The binder covered a largely aromatic surface on a DUF4157 domain-containing protein from an Acidobacteriota bacterium. Helices rich in tyrosine and leucine formed much of this site, together with a short strand and a loop carrying tryptophan, tyrosine and valine.

Target sequence: MTYNVSRLPKEARGLLGPYFPGFNLTRIRIQEGIPWYVVGRPRGYADRNKIYLARGEFRIDTIEGMSLLAHEIVHCRQYEMFGVWNFRARYLGDYLMNLRRGMSLDEAYLNIPFEVEARMIERQVFSEISRLSAETLDQLKKLMI

Starting minibinder, 63 residues: MSLAILIIAFIYLPPRPFIAFLRTYLKYERAKARGDEEKRRYYERRLRRAFKYIFPEYYYYFQ

Modelled complex:
Amino acid sequence: MTYNVSRLPKEARGLLGPYFPGFNLTRIRIQEGIPWYVVGRPRGYADRNKIYLARGEFRIDTIEGMSLLAHEIVHCRQYEMFGVWNFRARYLGDYLMNLRRGMSLDEAYLNIPFEVEARMIERQVFSEISRLSAETLDQLKKLMI
Amino acid sequence: MSLAILIIAFIYLPPRPFIAFLRTYLKYERAKARGDEEKRRYYERRLRRAFKYIFPEYYYYFQ
Repeated sequence: MTYNVSRLPKEARGLLGPYFPGFNLTRIRIQEGIPWYVVGRPRGYADRNKIYLARGEFRIDTIEGMSLLAHEIVHCRQYEMFGVWNFRARYLGDYLMNLRRGMSLDEAYLNIPFEVEARMIERQVFSEISRLSAETLDQLKKLMI
Repeated sequence: MSLAILIIAFIYLPPRPFIAFLRTYLKYERAKARGDEEKRRYYERRLRRAFKYIFPEYYYYFQ
């Protein structure tokens, strides 16, 4: 059995902090590996303060890895703001409403408001970190454990 | 395959895994309604496999 559960590295917390003012990033836990029984092969998902990432997706030394982390951290914040059951119920309710409006299964998922918010922050992080020098990204790489 | 499985899945799965499970369930129902027995069996196997591992204590009673 393999599990690797770690904290968000200090440098990643520094870079991502401005996107999450007032949110405590030190409580975030990261598991490398999606439980095999999870259908759909997601790149990642969040459960409360724990982020599950597919093998190879936990990479703070890449723009893609940092933006994926930001996406999942948005969900951790949404859990905190709404509570576990309210977040889950709203998430499902919005999905079902999108289906009722005639959206395809993919469109219904992409247009869940909680997912729209997460992608908005993900895109912002991707755009802004992509302007960082290669040396800054290499510093992040050296801090990966 | 019953709606009780969806209620159990909603209680125990985080939203993204739950939506993936629900999506597979909807594809199963669509295949069943269309008479597409090959797809119906495929999606049924996926759902049963996921359910078996998520809820091993309940799997035996729903065989």

The structures were computed, and every verdict on binding is a prediction drawn from the modelled interface, with nothing measured. Each trial made one mutation in the template, meaning the best design up to that point.

Trial 1 made I19N in the binder's second helix, where isoleucine lay against target Y91 and Y95. The mutation was predicted to weaken binding. Asparagine kept Y95 but lost Y91, although binder L26 picked up target L105. A small polar amide was probably a poor substitute for hydrocarbon against these rings.

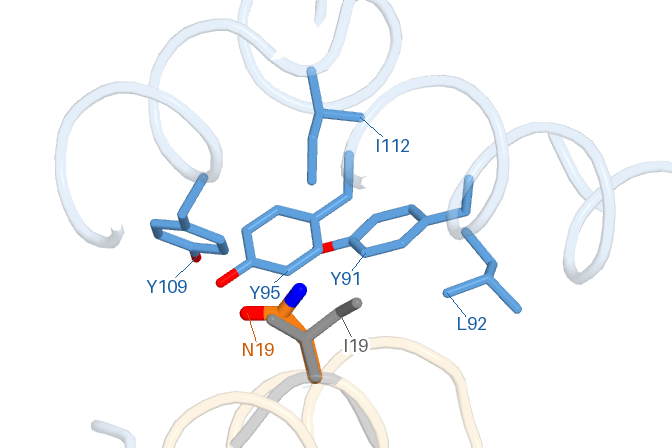
I19N near target Y91 and Y95, with the old side chain in gray, the new one in orange and target residues in blue. These views use one predicted model apiece and draw its polar contacts as dashes; the text follows the consensus of the predictions, so the two can differ.

In trial 2, P14L replaced the loop proline just before the second helix, which rested on target Y45 and D47. It came out far behind in the prediction, and the binder could no longer be placed with confidence. There were no reliable new contacts to interpret, but proline's restricted backbone may have held the loop in a shape that fitted the target strand.

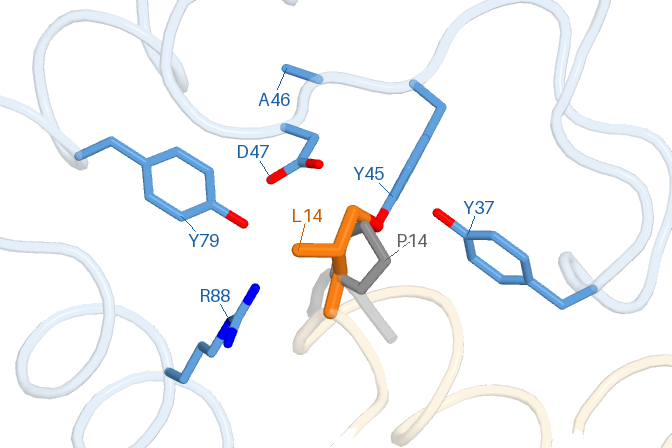
P14L with target Y45, D47 and their neighbours.

Trial 3 tested F10Y in the first helix, where phenylalanine touched target W85, R88 and L92. The mutant outperformed the starting design in silico and became the template. Tyrosine stayed against W85 and L92 and hydrogen bonded to the backbone of target A89, while the backbones of binder Y10 and L13 bonded to R88. Binder R16 settled against target Y109, giving up its bonds to target G44 and E72. The new hydrogen bonds may have helped, though with so much shifting, the gain could not be assigned to the hydroxyl itself.

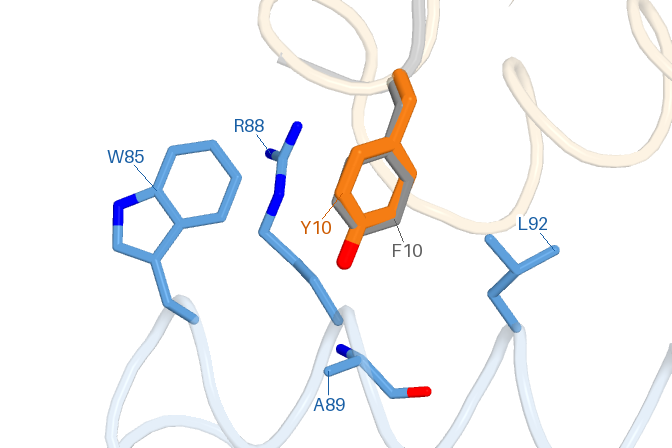
F10Y among target W85, R88, A89 and L92.

F18W, in trial 4, enlarged a second-helix ring that leaned on target L92. It underperformed the template in silico. Tryptophan reached only the same leucine, and binder K27 lost contact with target L105. The extra bulk may have nudged the helix without finding anything new to cover.

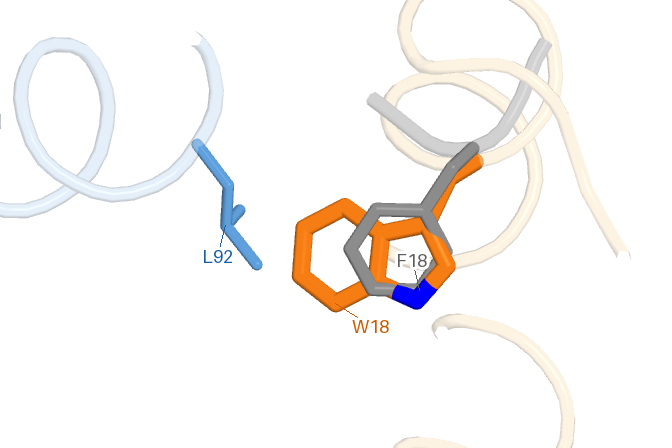
F18W beside target L92.

Trial 5 introduced P17L near the start of the second helix, where proline met target V38 and Y45. Predicted binding hardly changed, so the template stayed. Leucine held both contacts, while binder R16 moved off target P42. Another nonpolar side chain could apparently do this proline's job.

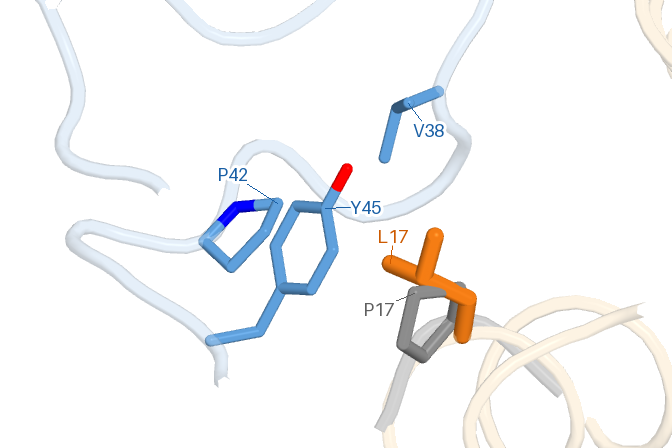
P17L with target V38, P42 and Y45.

Trial 6, Y12F, removed the hydroxyl from a first-helix tyrosine that only grazed target R88. The two designs were about level in the prediction, and tyrosine was retained. Phenylalanine was just as peripheral, suggesting that the hydroxyl contributed little to the interface.

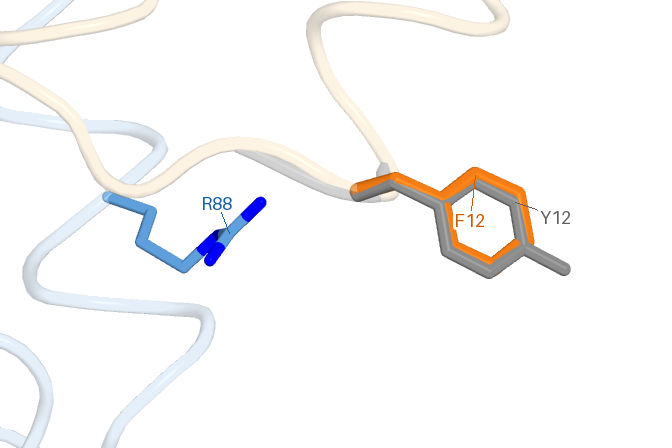
Y12F next to target R88.

In trial 7, I54R replaced a third-helix isoleucine that sat against target Y37. This was predicted to strengthen binding, and it joined the template. Arginine kept the Y37 contact, while binder R16 regained its bonds to target G44 and E72 and left target P42. Arginine's long stem and flat, charged tip can both lie well against an aromatic ring, which may explain the gain, although the changes at R16 could also have contributed.

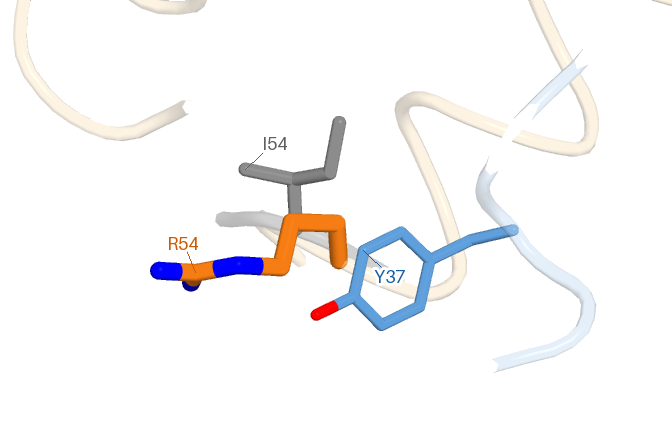
I54R beside target Y37.

Trial 8 changed that arginine on target Y37 to a shorter, neutral residue with R54N. The design fell far behind in the prediction. Asparagine still touched Y37 and even hydrogen bonded to its backbone, so the contacts alone did not explain the loss. Perhaps it lacked the nonpolar surface that both isoleucine and arginine offered the ring.

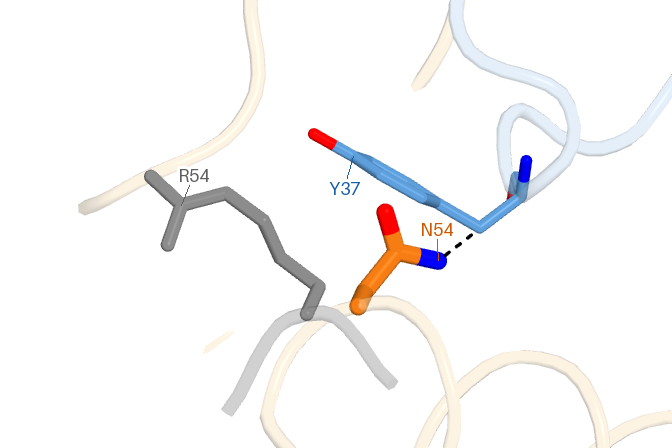
R54N beside target Y37.

Trial 9 made I11F in the first helix, at a residue whose backbone hydrogen bonded to target R88. It roughly tied in silico and was not adopted. Phenylalanine preserved that bond and added contact with target W85, while binder R16 lost its salt bridge to target E72. An interaction made through the backbone probably left some freedom in the choice of side chain.

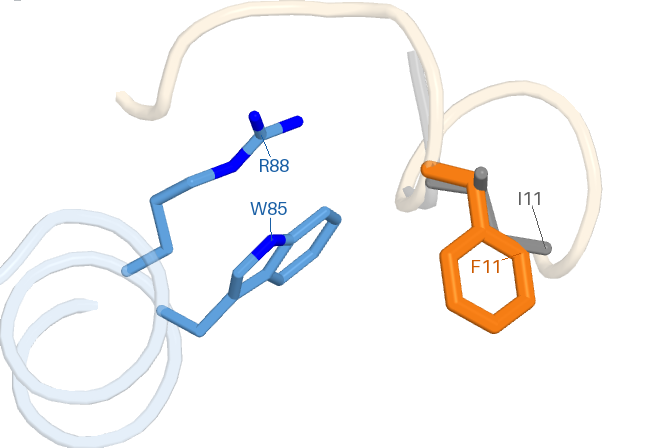
I11F with target W85 and R88.

Y53E, in trial 10, put an acid in place of a third-helix tyrosine that touched target W36. The prediction was essentially unchanged, and the template kept tyrosine. Glutamate contacted target Y37 instead, which suggested that an aromatic ring against W36 was dispensable at this position.

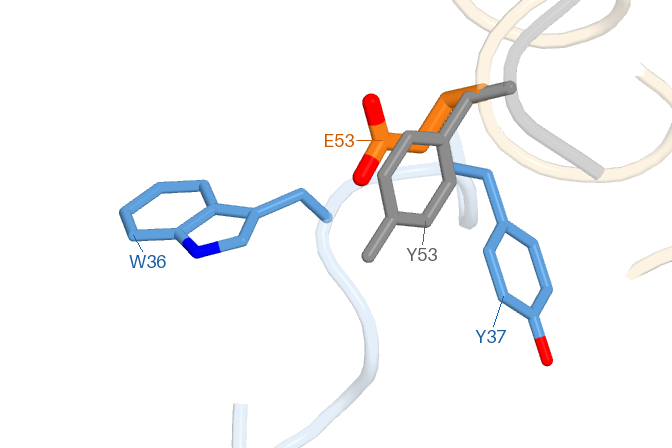
Y53E near target W36 and Y37.

Trial 11 tested P15V at the start of the second helix, where proline nestled among target F87, R88 and Y91. Binding was predicted to weaken sharply, and no trustworthy bound arrangement emerged. Valine is also small and nonpolar, so the likely loss was proline's particular ring shape or its control of the backbone.

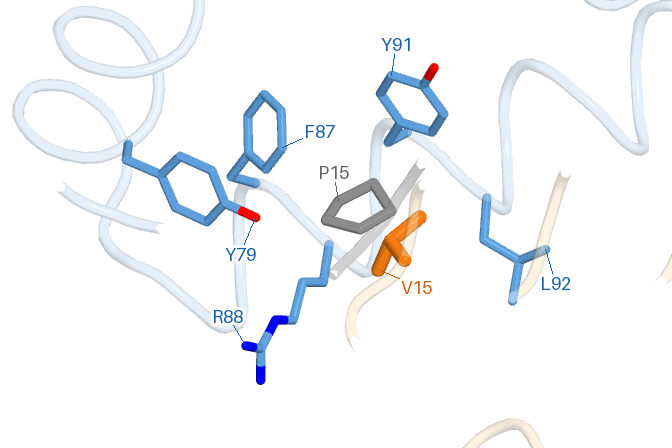
P15V among target F87, R88, Y91 and nearby residues.

In trial 12, R16E reversed a charge in the second helix. The arginine had touched target Y45, formed a salt bridge with target E72, and hydrogen bonded to target Y109 and the G44 backbone. The mutant performed about as well as the template in silico and was not carried forward. Glutamate kept Y45 and bonded to the backbone of target A46, but lay near the like charges of target E72 and E115. Binder R23 also slipped off target L105. These contacts did not readily explain a tie, though the salt bridge had already come and gone between models and may have been worth little.

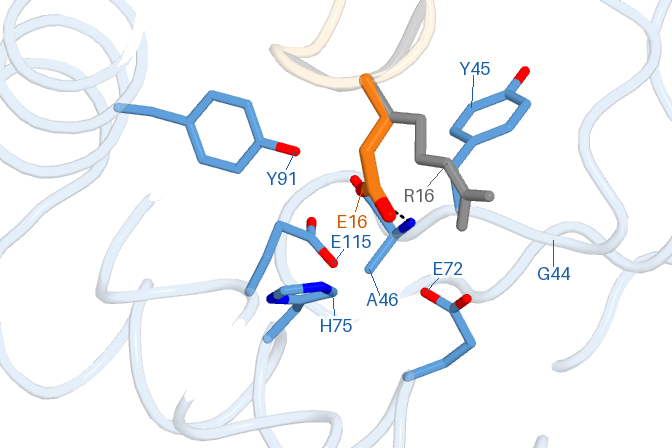
R16E with target G44, Y45, A46, E72 and E115.

Trial 13 made R23Q farther along the second helix, where arginine touched target L105 and formed a salt bridge with target D106. It came out ahead in the prediction and became the template. Glutamine gave up the salt bridge, stayed against L105, and hydrogen bonded to target Y95 and the L105 backbone. Elsewhere, binder A50 met target Y37, and binder R16 again lost its bonds to target G44 and E72. The shorter amide probably matched the nearby hydrogen bonding partners better, while an exposed salt bridge often adds little because water competes for both charges.

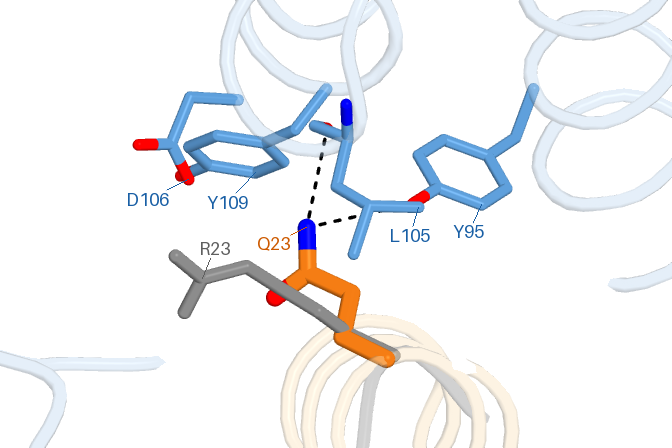
R23Q with target Y95, L105, D106 and Y109.

Trial 14, Y53L, replaced the third-helix tyrosine, which now touched both target W36 and Y37. Predicted binding held steady, leaving the template as it was. Leucine kept only W36, while binder L13 reached Y37. A smaller side chain seemed adequate here.

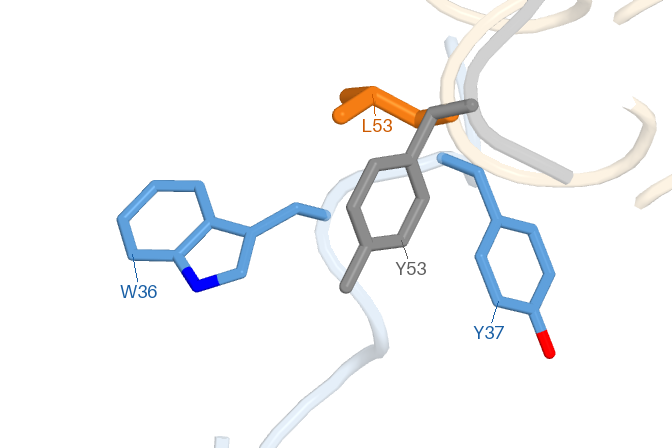
Y53L near target W36 and Y37.

In trial 15, Y10T replaced the first-helix tyrosine that lay against target W85 and L92 and hydrogen bonded with target R88 and A89. It underperformed by a wide margin in silico. Threonine merely brushed L92, the backbones of binder I11 and L13 lost their bonds to R88, and binder Y53 left target Y37. The large ring probably seated this whole stretch of backbone as well as covering nonpolar surface.

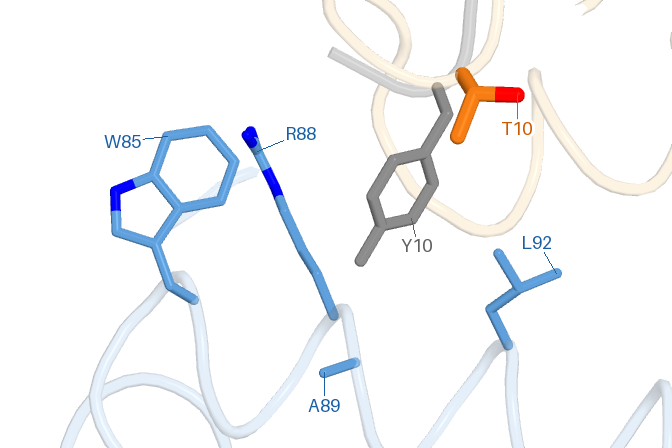
Y10T among target W85, R88, A89 and L92.

Trial 16 restored the starting residue with Y10F, taking the hydroxyl off that same tyrosine beside target W85, R88, A89 and L92. The prediction showed no clear difference, so tyrosine stayed. Phenylalanine touched R88 and L92 and kept the backbone bond to R88, but lost W85 and the A89 hydrogen bond. Set beside trial 3, this suggested that the hydroxyl's benefit depended on the rest of the design, and that the ring mattered more.

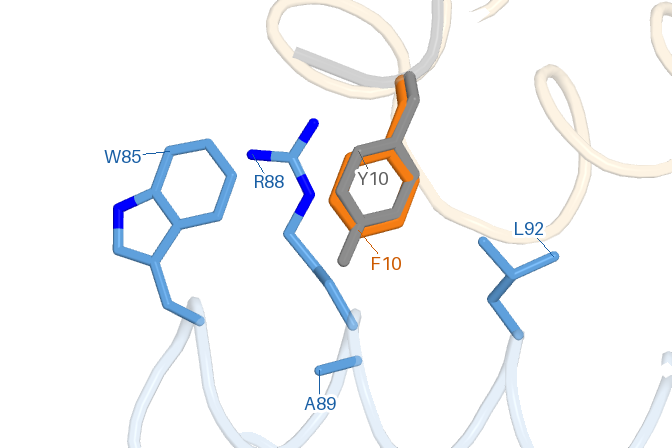
Y10F among target W85, R88, A89 and L92.

Y53F, in trial 17, removed the hydroxyl from the third-helix ring resting on target W36 and Y37. It finished about even with the template in silico and was not kept. Both contacts survived, and binder R30 gained one with target L105. As with glutamate and leucine, the position appeared tolerant.

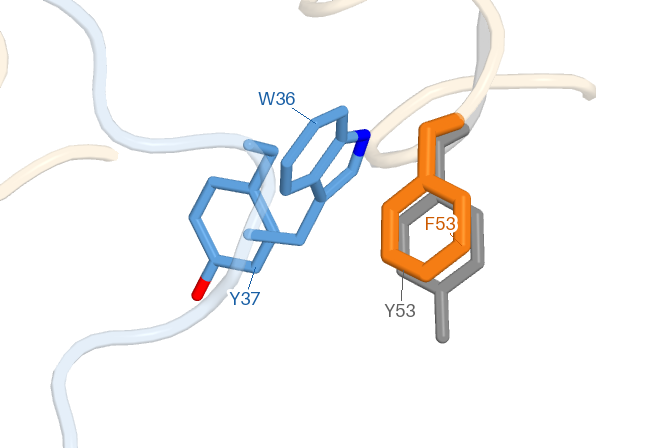
Y53F near target W36 and Y37.

Trial 18 tested P17E at the second-helix proline lying against target V38 and Y45. The mutant came out behind in the prediction. Glutamate kept V38 but lost Y45, binder Y10 and L13 lost their backbone bonds to target R88, and binder A50 left target Y37. Since leucine had been tolerated, the likelier problem was placing a charge on a nonpolar patch.

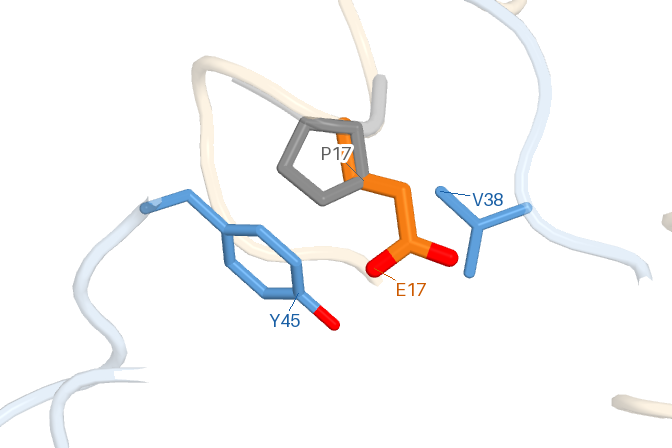
P17E with target V38 and Y45.

The best design overall was the template from trial 13, carrying F10Y, R23Q and I54R. It came out far ahead of the starting design in the prediction, with a confidently modelled interface.

Final sequence: MSLAILIIAYIYLPPRPFIAFLQTYLKYERAKARGDEEKRRYYERRLRRAFKYRFPEYYYYFQ

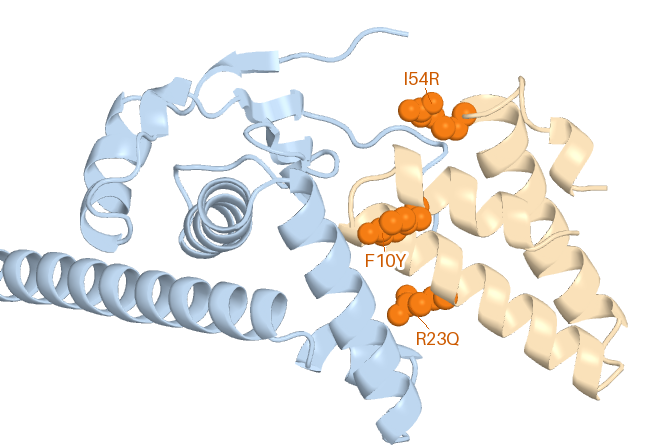
The final complex, with the target in pale blue, the binder in pale orange and side chains that differ from the start as orange spheres.

For this target, the predictions favored an aromatic ring at binder position 10 against target L92, with the nearby binder backbone hydrogen bonding to target R88. They also favored proline at binder positions 14 and 15, the first on target Y45 and D47 and the second among target F87, R88 and Y91, although only one alternative was tried at each.

Along the binder's second helix, the preferred residues were proline or leucine at 17, phenylalanine over tryptophan at 18, and isoleucine over asparagine at 19, all facing aliphatic or aromatic target side chains. Glutamine at 23 suited target Y95 and the L105 backbone. In the third helix, arginine at 54 did best against target Y37. Binder positions 11, 12, 16 and 53 accepted the mutations tried without a predicted gain.

The predictions argued against replacing either proline at binder positions 14 and 15, putting short polar residues at 10, 19 or 54, adding bulk at 18, or placing an acid at 17. Shape and coverage of the target's nonpolar surface appeared to be better guides to predicted binding than the presence of a salt bridge.